# Exploring a nanobody interface with LpqN

The target is lipoprotein LpqN from Intrasporangiaceae, or possibly one domain of it.

Target sequence: MTAIAEYPSMLLPAAPPFRLEVPEGFIAHAAPHALAMVRRADGSRATTEHVTVTSELVQAGSSAQDLVSGLVAAHPTATVVEASVGGDATARAIVSRSVAGQQVHQSVAVHVMPTRYAGDVTTALTVVGTWPEHDEDAERTIRGVQDSLRVESLGADGAERHQPTSTTDQHH

Starting nanobody: QVQLQESGGGLVQPGGSLRLSCAASGTTSPIYLMGWYRQAPGKERELVASIFSNGVANYAESVEGRFTISRDNVKNTLYLQMNSLKPEDTAMYYCRDFVSNSWGQGTQVTVSS

Co-folded model of the target and the binder:
Amino acid sequence: MTAIAEYPSMLLPAAPPFRLEVPEGFIAHAAPHALAMVRRADGSRATTEHVTVTSELVQAGSSAQDLVSGLVAAHPTATVVEASVGGDATARAIVSRSVAGQQVHQSVAVHVMPTRYAGDVTTALTVVGTWPEHDEDAERTIRGVQDSLRVESLGADGAERHQPTSTTDQHH
Amino acid sequence: QVQLQESGGGLVQPGGSLRLSCAASGTTSPIYLMGWYRQAPGKERELVASIFSNGVANYAESVEGRFTISRDNVKNTLYLQMNSLKPEDTAMYYCRDFVSNSWGQGTQVTVSS
Repeated sequence: MTAIAEYPSMLLPAAPPFRLEVPEGFIAHAAPHALAMVRRADGSRATTEHVTVTSELVQAGSSAQDLVSGLVAAHPTATVVEASVGGDATARAIVSRSVAGQQVHQSVAVHVMPTRYAGDVTTALTVVGTWPEHDEDAERTIRGVQDSLRVESLGADGAERHQPTSTTDQHH
Repeated sequence: QVQLQESGGGLVQPGGSLRLSCAASGTTSPIYLMGWYRQAPGKERELVASIFSNGVANYAESVEGRFTISRDNVKNTLYLQMNSLKPEDTAMYYCRDFVSNSWGQGTQVTVSS
């Protein structure tokens, strides 16, 4: 019996289209474990100041709250500093932990949304912002990148209809 | 507004046990993330343990294996079971709601022979 592997499919899913603002002096690129990484263009502070975006299919009915709590549990010595929720569809926790000998904050945000795939699955899009603890400028920059995330629904043809650039756009 | 009231503090011998409670009022739904902090005289306030509404818990290394955080979502009450208490655990213990950033007034725990 010959099996067929398809892309995209539930086994090989495509992430939803998304946009992030890239501040002056920063670049965006793909990375082995992330759909996007936003970091300084000169390569400085790459482990302590960046944003990453990942996507996965999860079981339908999964809540952003539970997904965030699981991500936090992966770092059992991290201390939680802040948390917020938007019903079952969005949640965020900010933790303080040591990375490469430096204390950082990481803002782990999960957005759960419908997926185009049939079955009992939904999409979880995870955005993690990292900045050095006590660095207010880095915090503002990284939070700004995280908050700029926009996820667009594509039509059946997959075409992206619009790519506006906005430095201060707010989500409602 | 969320209001928090701690209870259950007291004097206990080294090796003893104590259970703290924190009653939350001013909300009808379970608070997403709650935790216990402590502050000894002359020291900074430090996180002891936190727990999500689904029961996922995190602990400071100094208390892991000795303390257990739990919660009752129906009563909106947070608990801290403290076993194998040491003099170093002497502190004022505070309950926190991480979402509203609300704090209780604290309950004193004193571990002394």

The site spans a target helix (Gln65 to Ala73), a loop (His75 to Ala78) and strand residues Thr79 to Val85, Ala91 and Arg92. The nanobody's CDR2 faces the helix, CDR3 meets the first of these strands, and CDR1 touches both. Numbering is sequential along each chain rather than by an antibody scheme.

All structures and binding effects here are computed estimates, untested by experiment. Each design makes substitutions in the best nanobody so far, called the incumbent.

## 1. Phe52→Thr

Problem: Phe52 in CDR2 rests against the target's Ser69 and Val72. What does Phe52→Thr do?

Solution: Predicted affinity is much lower, and the nanobody has no reliable placement on the target. Small, polar threonine probably cannot cover the helix as the phenyl ring does.

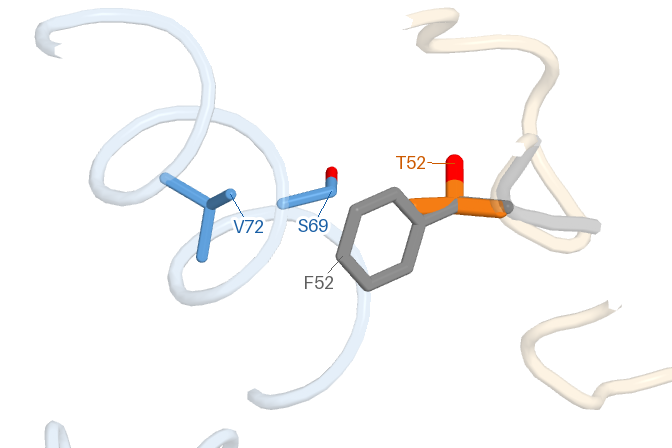
Phe52→Thr is overlaid on the earlier pose, with the old side chain gray, the new one orange, and target residues Ser69 and Val72 blue. Only one of the repeated predictions is pictured each time, with dashes for its possible hydrogen bonds; the discussion ignores those that don't recur across predictions.

## 2. Ser53→Leu

Problem: Ser53 in CDR2 only grazes the target's Gln65. How does the larger side chain of Ser53→Leu fare?

Solution: The substitution is computed to be unfavorable. Leu53 makes no consistent target contact, so it may add greasy bulk with nothing to bury it against.

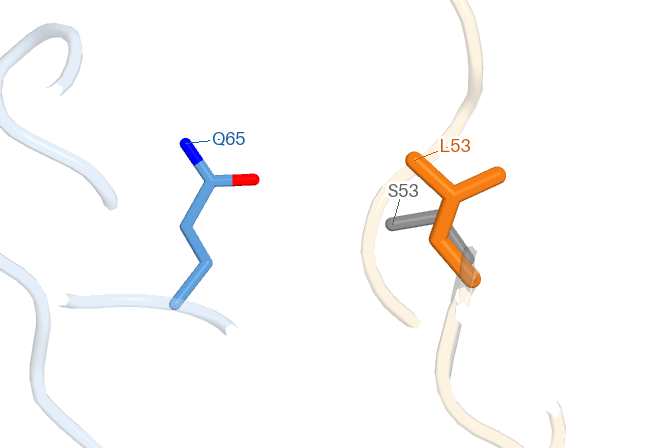
Ser53→Leu is shown beside target Gln65.

## 3. Phe52→Ile + Phe98→Leu

Problem: Phe52 lies on target Ser69 and Val72, and Phe98 in CDR3 on target Val80 and Val81. What happens when Phe52→Ile + Phe98→Leu makes both aliphatic?

Solution: This is a far poorer predicted binder, with no dependable binding geometry. Hydrophobicity alone seems insufficient, though the two effects cannot be separated.

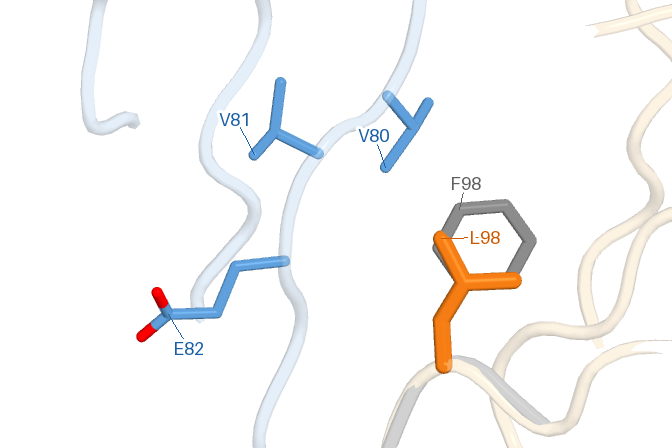
Phe98→Leu is overlaid on the earlier pose near target Val80, Val81 and Glu82.

## 4. Val56→Ser + Val99→Phe

Problem: Val56 in CDR2 contacts target Ser69, while Val99 in CDR3 brushes target Ala83. What follows from Val56→Ser + Val99→Phe?

Solution: The pair is predicted to destabilize the complex greatly. No convincing arrangement emerges. Lost packing on the helix, crowding at the strand, or both could be responsible.

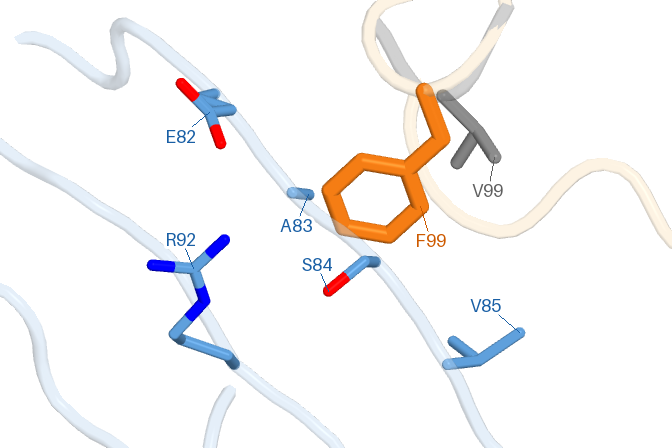
Val99→Phe is overlaid on the earlier pose beside target Glu82 to Val85 and Arg92.

## 5. Asn54→Arg

Problem: Asn54 in CDR2 hydrogen-bonds to the target's Asp66 and Ser69. What is the effect of Asn54→Arg, which puts a positive charge near the aspartate?

Solution: It is expected to reduce affinity sharply, and the nanobody's position becomes uncertain. Despite its complementary charge, arginine is probably too long to reproduce asparagine's close hydrogen bonds.

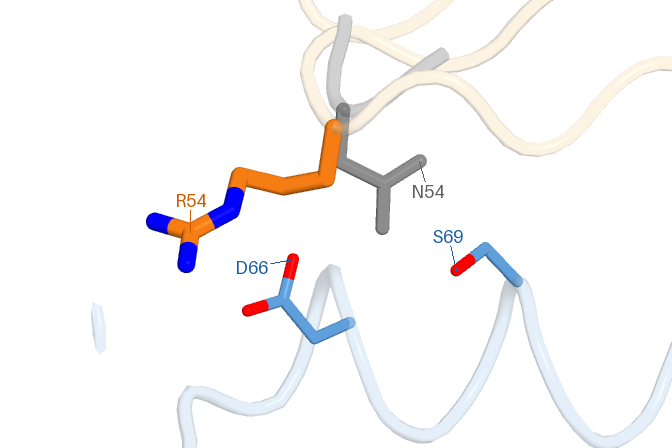
Asn54→Arg appears with target Asp66 and Ser69.

## 6. Tyr32→Thr + Phe98→His

Problem: Tyr32 in CDR1 touches target Gln65, Ala83 and Val85 and hydrogen-bonds to the Gln65 backbone. Phe98 covers target Val80 and Val81. How does Tyr32→Thr + Phe98→His compare?

Solution: Predicted affinity is far lower, with no well-defined complex. Shrinking one side chain and making the other more polar may weaken two nonpolar patches, but neither substitution can be singled out.

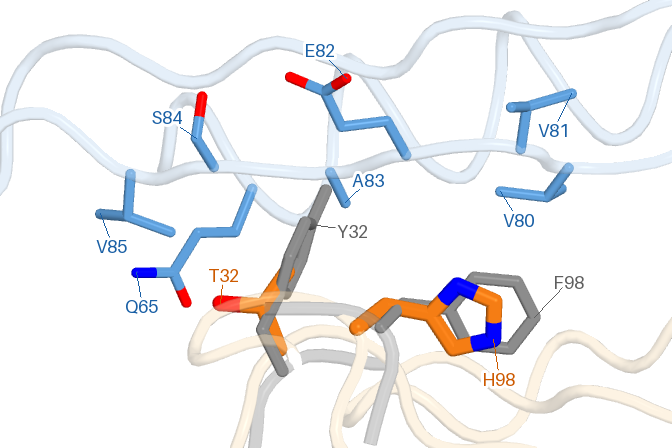
Tyr32→Thr + Phe98→His is drawn with target Gln65 and Val80 to Val85.

## 7. Tyr32→Leu

Problem: Tyr32 links the target's helix at Gln65 to its strand at Ala83 and Val85. What does Tyr32→Leu do by itself?

Solution: It is computed to be strongly unfavorable, and the nanobody cannot be placed with confidence. Shorter, branched leucine likely spans this gap less well than a flat ring.

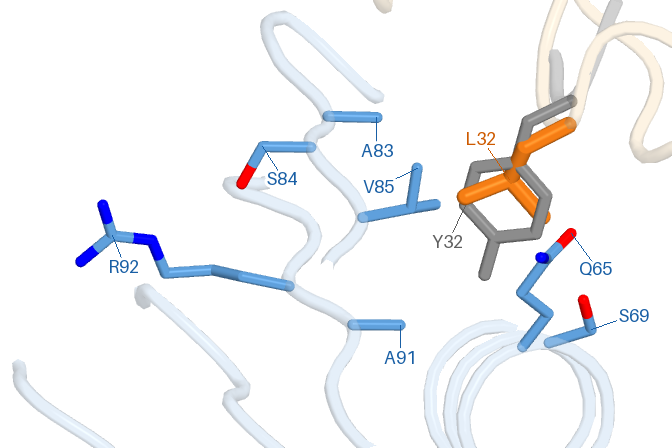
Tyr32→Leu is shown among target residues including Gln65, Ala83, Val85 and Ala91.

## 8. Phe52→Met

Problem: Phe52→Met replaces the ring on target Ser69 and Val72 with a flexible hydrophobic chain. How does the complex respond?

Solution: The substitution is predicted to destabilize it severely, leaving no trustworthy binding mode. Methionine presumably lacks the broad, rigid face that suits this part of the helix.

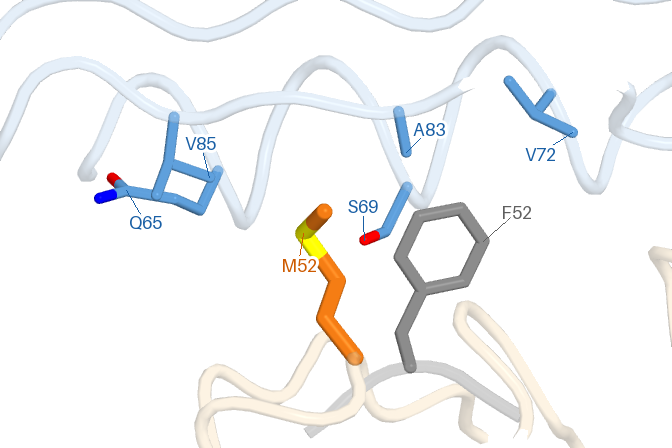
Phe52→Met appears with target Gln65, Ser69, Val72, Ala83 and Val85.

## 9. Tyr32→Phe + Ser53→Gly

Problem: Tyr32 bonds to the target's Gln65 backbone and lies against Gln65, Ala83 and Val85, while Ser53 hardly reaches Gln65. What comes of removing both hydroxyls with Tyr32→Phe + Ser53→Gly?

Solution: This is a better predicted binder, and it replaces the starting nanobody as the incumbent. Phe32 loses the hydrogen bond but keeps the packing and adds target Val68 and Ala91. Gly53 has no persistent target contact. The largely nonpolar pocket may prefer a plain phenyl ring, or glycine may relax CDR2, so the credit belongs to the pair.

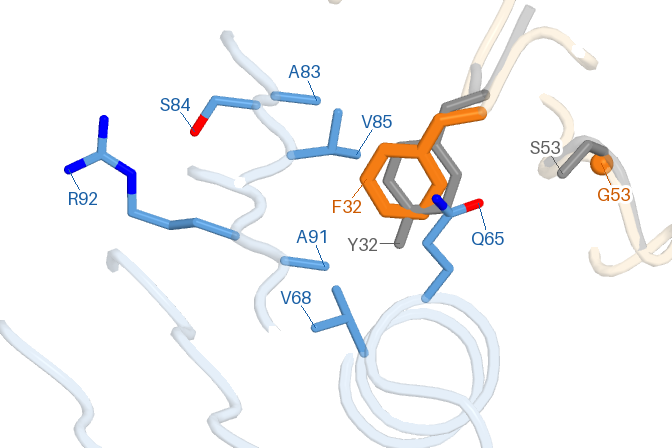
Tyr32→Phe + Ser53→Gly is shown with target residues including Gln65, Val68, Ala83, Val85 and Ala91.

## 10. Phe52→Leu

Problem: In the new incumbent, Phe52 still meets target Ser69 and Val72. Where does Phe52→Leu lead?

Solution: Predicted affinity is much lower, and no reliable interface is found. Leucine keeps the nonpolar character, which suggests that the ring's size and shape matter.

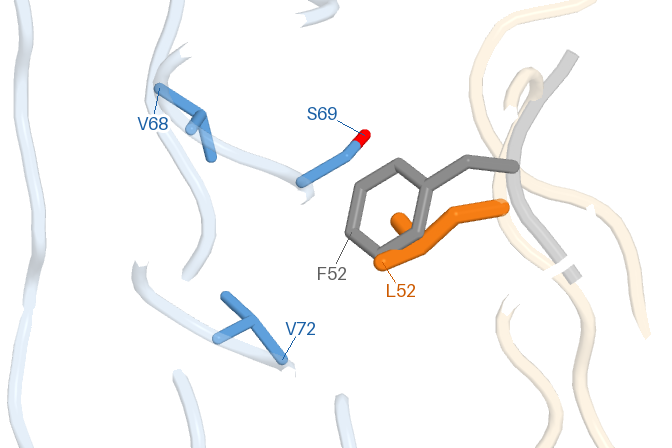
Phe52→Leu is drawn beside target Val68, Ser69 and Val72.

## 11. Phe52→Tyr + Arg96→Phe

Problem: Phe52 sits on target Ser69 and Val72, and Arg96 in CDR3 hydrogen-bonds to the target's Val81 backbone. What does Phe52→Tyr + Arg96→Phe bring?

Solution: The pair is expected to reduce affinity greatly, and the binding geometry is unresolved. A phenylalanine side chain cannot make arginine's hydrogen bond, and tyrosine's hydroxyl may fit poorly. This design does not reveal whether Tyr52 alone is tolerated.

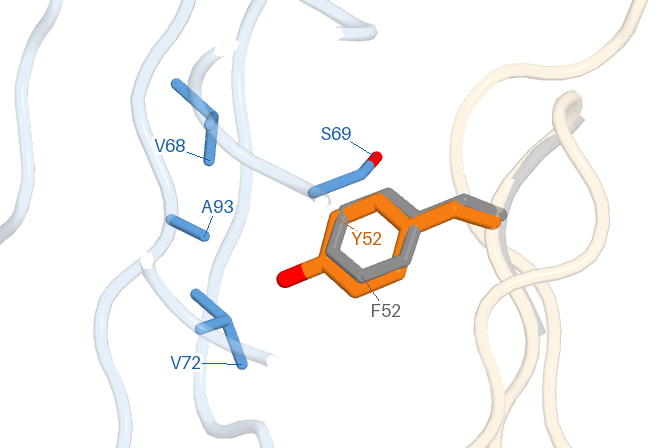
Phe52→Tyr appears with target Val68, Ser69, Val72 and Ala93.

## 12. Val56→Ile

Problem: Val56 leans on the target's Ser69. What difference does the extra carbon of Val56→Ile make?

Solution: The substitution is computed to be favorable and joins Phe32 and Gly53 in the incumbent. Ile56 touches the same Ser69, so the contacts do not explain the gain, although snugger packing is plausible.

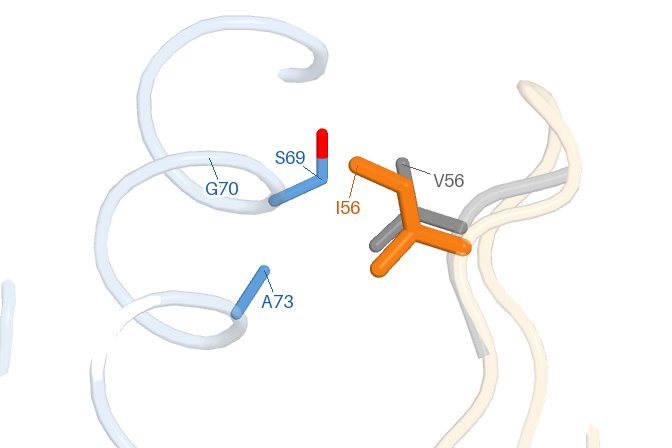
Val56→Ile is shown near target Ser69, Gly70 and Ala73.

## 13. Phe52→Pro

Problem: Phe52→Pro exchanges the aromatic ring on target Ser69 and Val72 for a ring tied to the backbone. How does it fare?

Solution: The design is a much poorer predicted binder, with no credible placement. Proline has little reach and no backbone NH, so it may both uncover the helix and distort CDR2.

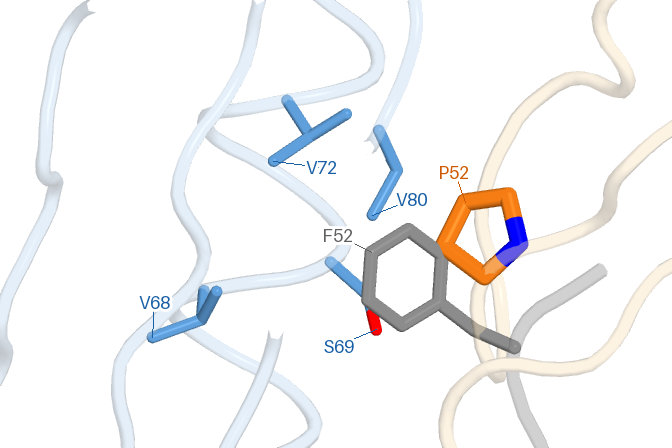
Phe52→Pro is drawn with target Val68, Ser69, Val72 and Val80.

## 14. Phe52→Asn + Ile56→Thr

Problem: Phe52 and Ile56 both contact target Ser69, and Phe52 also reaches Val72. What happens with the polar pair Phe52→Asn + Ile56→Thr?

Solution: It is computed to be highly unfavorable, and no clear binding mode remains. Although serine is polar, this face of the helix appears to prefer nonpolar cover. Each substitution's share is unknown.

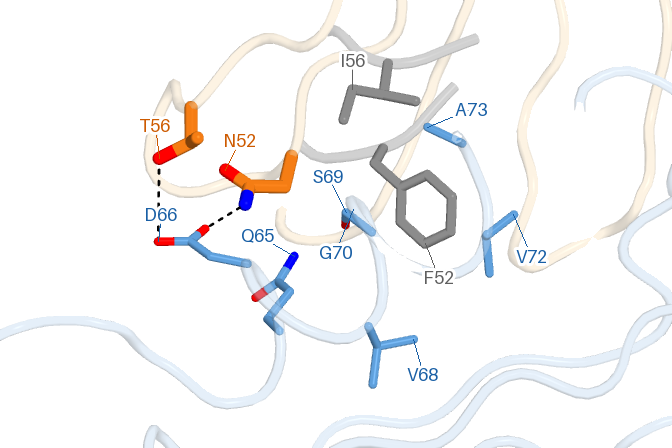
Phe52→Asn + Ile56→Thr appears with target residues including Val68, Ser69, Val72 and Ala73.

## 15. Asn58→Gln

Problem: Asn58 in CDR2 skims the target's Val72, His75, Pro76 and Ala78. What does lengthening it through Asn58→Gln do?

Solution: It is expected to enhance affinity, and this design becomes the incumbent. Gln58 hydrogen-bonds to the backbone of target His75. The extra methylene probably brings the amide within reach of the loop.

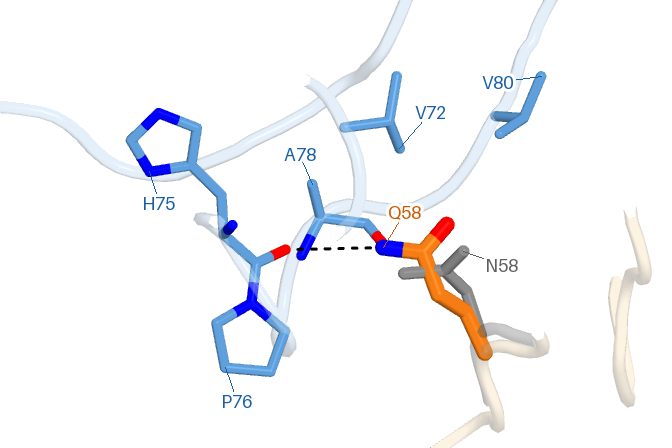
Asn58→Gln is shown with target Val72, His75, Pro76, Ala78 and Val80.

## 16. Val99→His

Problem: In the incumbent, Val99 now lies along target Ala83, Ser84 and Val85. What is the effect of Val99→His?

Solution: Predicted affinity is essentially unchanged, so the incumbent keeps Val99. His99 contacts target Ser84 and Val85, hydrogen-bonds to the Val85 backbone, and forms a backbone-to-backbone hydrogen bond with Ala83. Elsewhere, Phe32 gains contact with target Ser84, and Phe98 with target Ala83. The added contacts bring no clear benefit, perhaps because stripping water from polar groups offsets them.

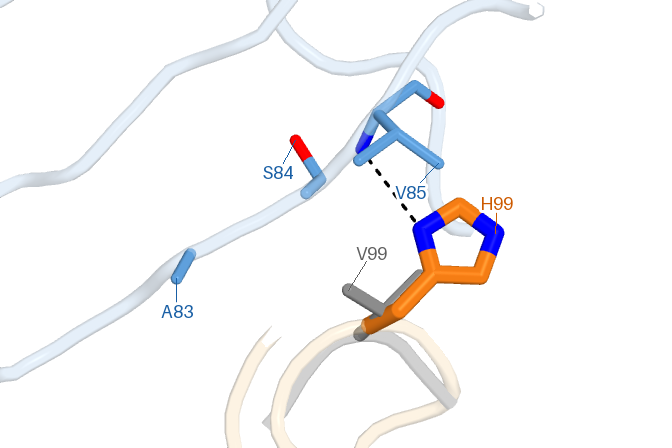
Val99→His is drawn beside target Ala83, Ser84 and Val85.

## The final design

The best overall is design 15, carrying Tyr32→Phe + Ser53→Gly + Val56→Ile + Asn58→Gln. It is a far better predicted binder than the starting nanobody, and its interface is modeled with confidence.

Final sequence: QVQLQESGGGLVQPGGSLRLSCAASGTTSPIFLMGWYRQAPGKERELVASIFGNGIAQYAESVEGRFTISRDNVKNTLYLQMNSLKPEDTAMYYCRDFVSNSWGQGTQVTVSS

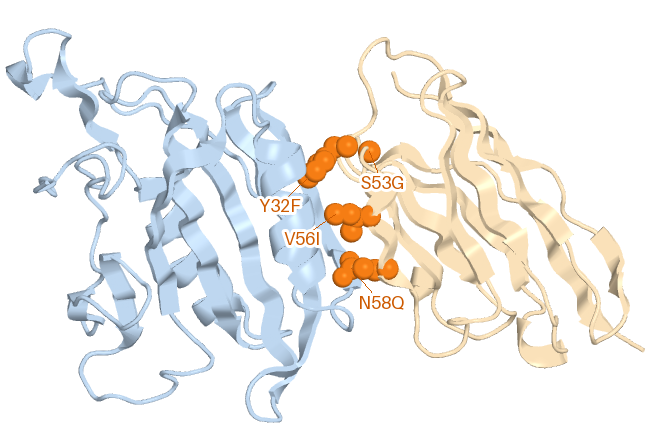
The final complex shows the target in pale blue and the nanobody in pale orange, with side chains that differ from the start as orange spheres.

## What this target wants

On the target helix, the predictions favor nanobody Phe52 over Ser69 and Val72, isoleucine at 56 against Ser69, and the short amide of Asn54 bonding to Asp66 and Ser69. At 58, they favor glutamine's longer amide, which reaches the target's His75 backbone. Between helix and strands, the preferred combination is a phenyl ring at 32 with glycine at 53, tested only together.

Along the strand, the favored design keeps Arg96 bonded to the target's Val81 backbone and Phe98 on Val80 and Val81, though neither is varied alone. Nanobody Leu33 contacts target Val80 and Ala83, and framework Leu47 contacts Thr79, with no alternatives tried. Valine and histidine fare about equally at 99.

The predictions argue against smaller or nonaromatic replacements for Phe52, leucine at 32 or 53, and arginine at 54. They favor keeping the aromatic core and making small adjustments to reach and polarity around it.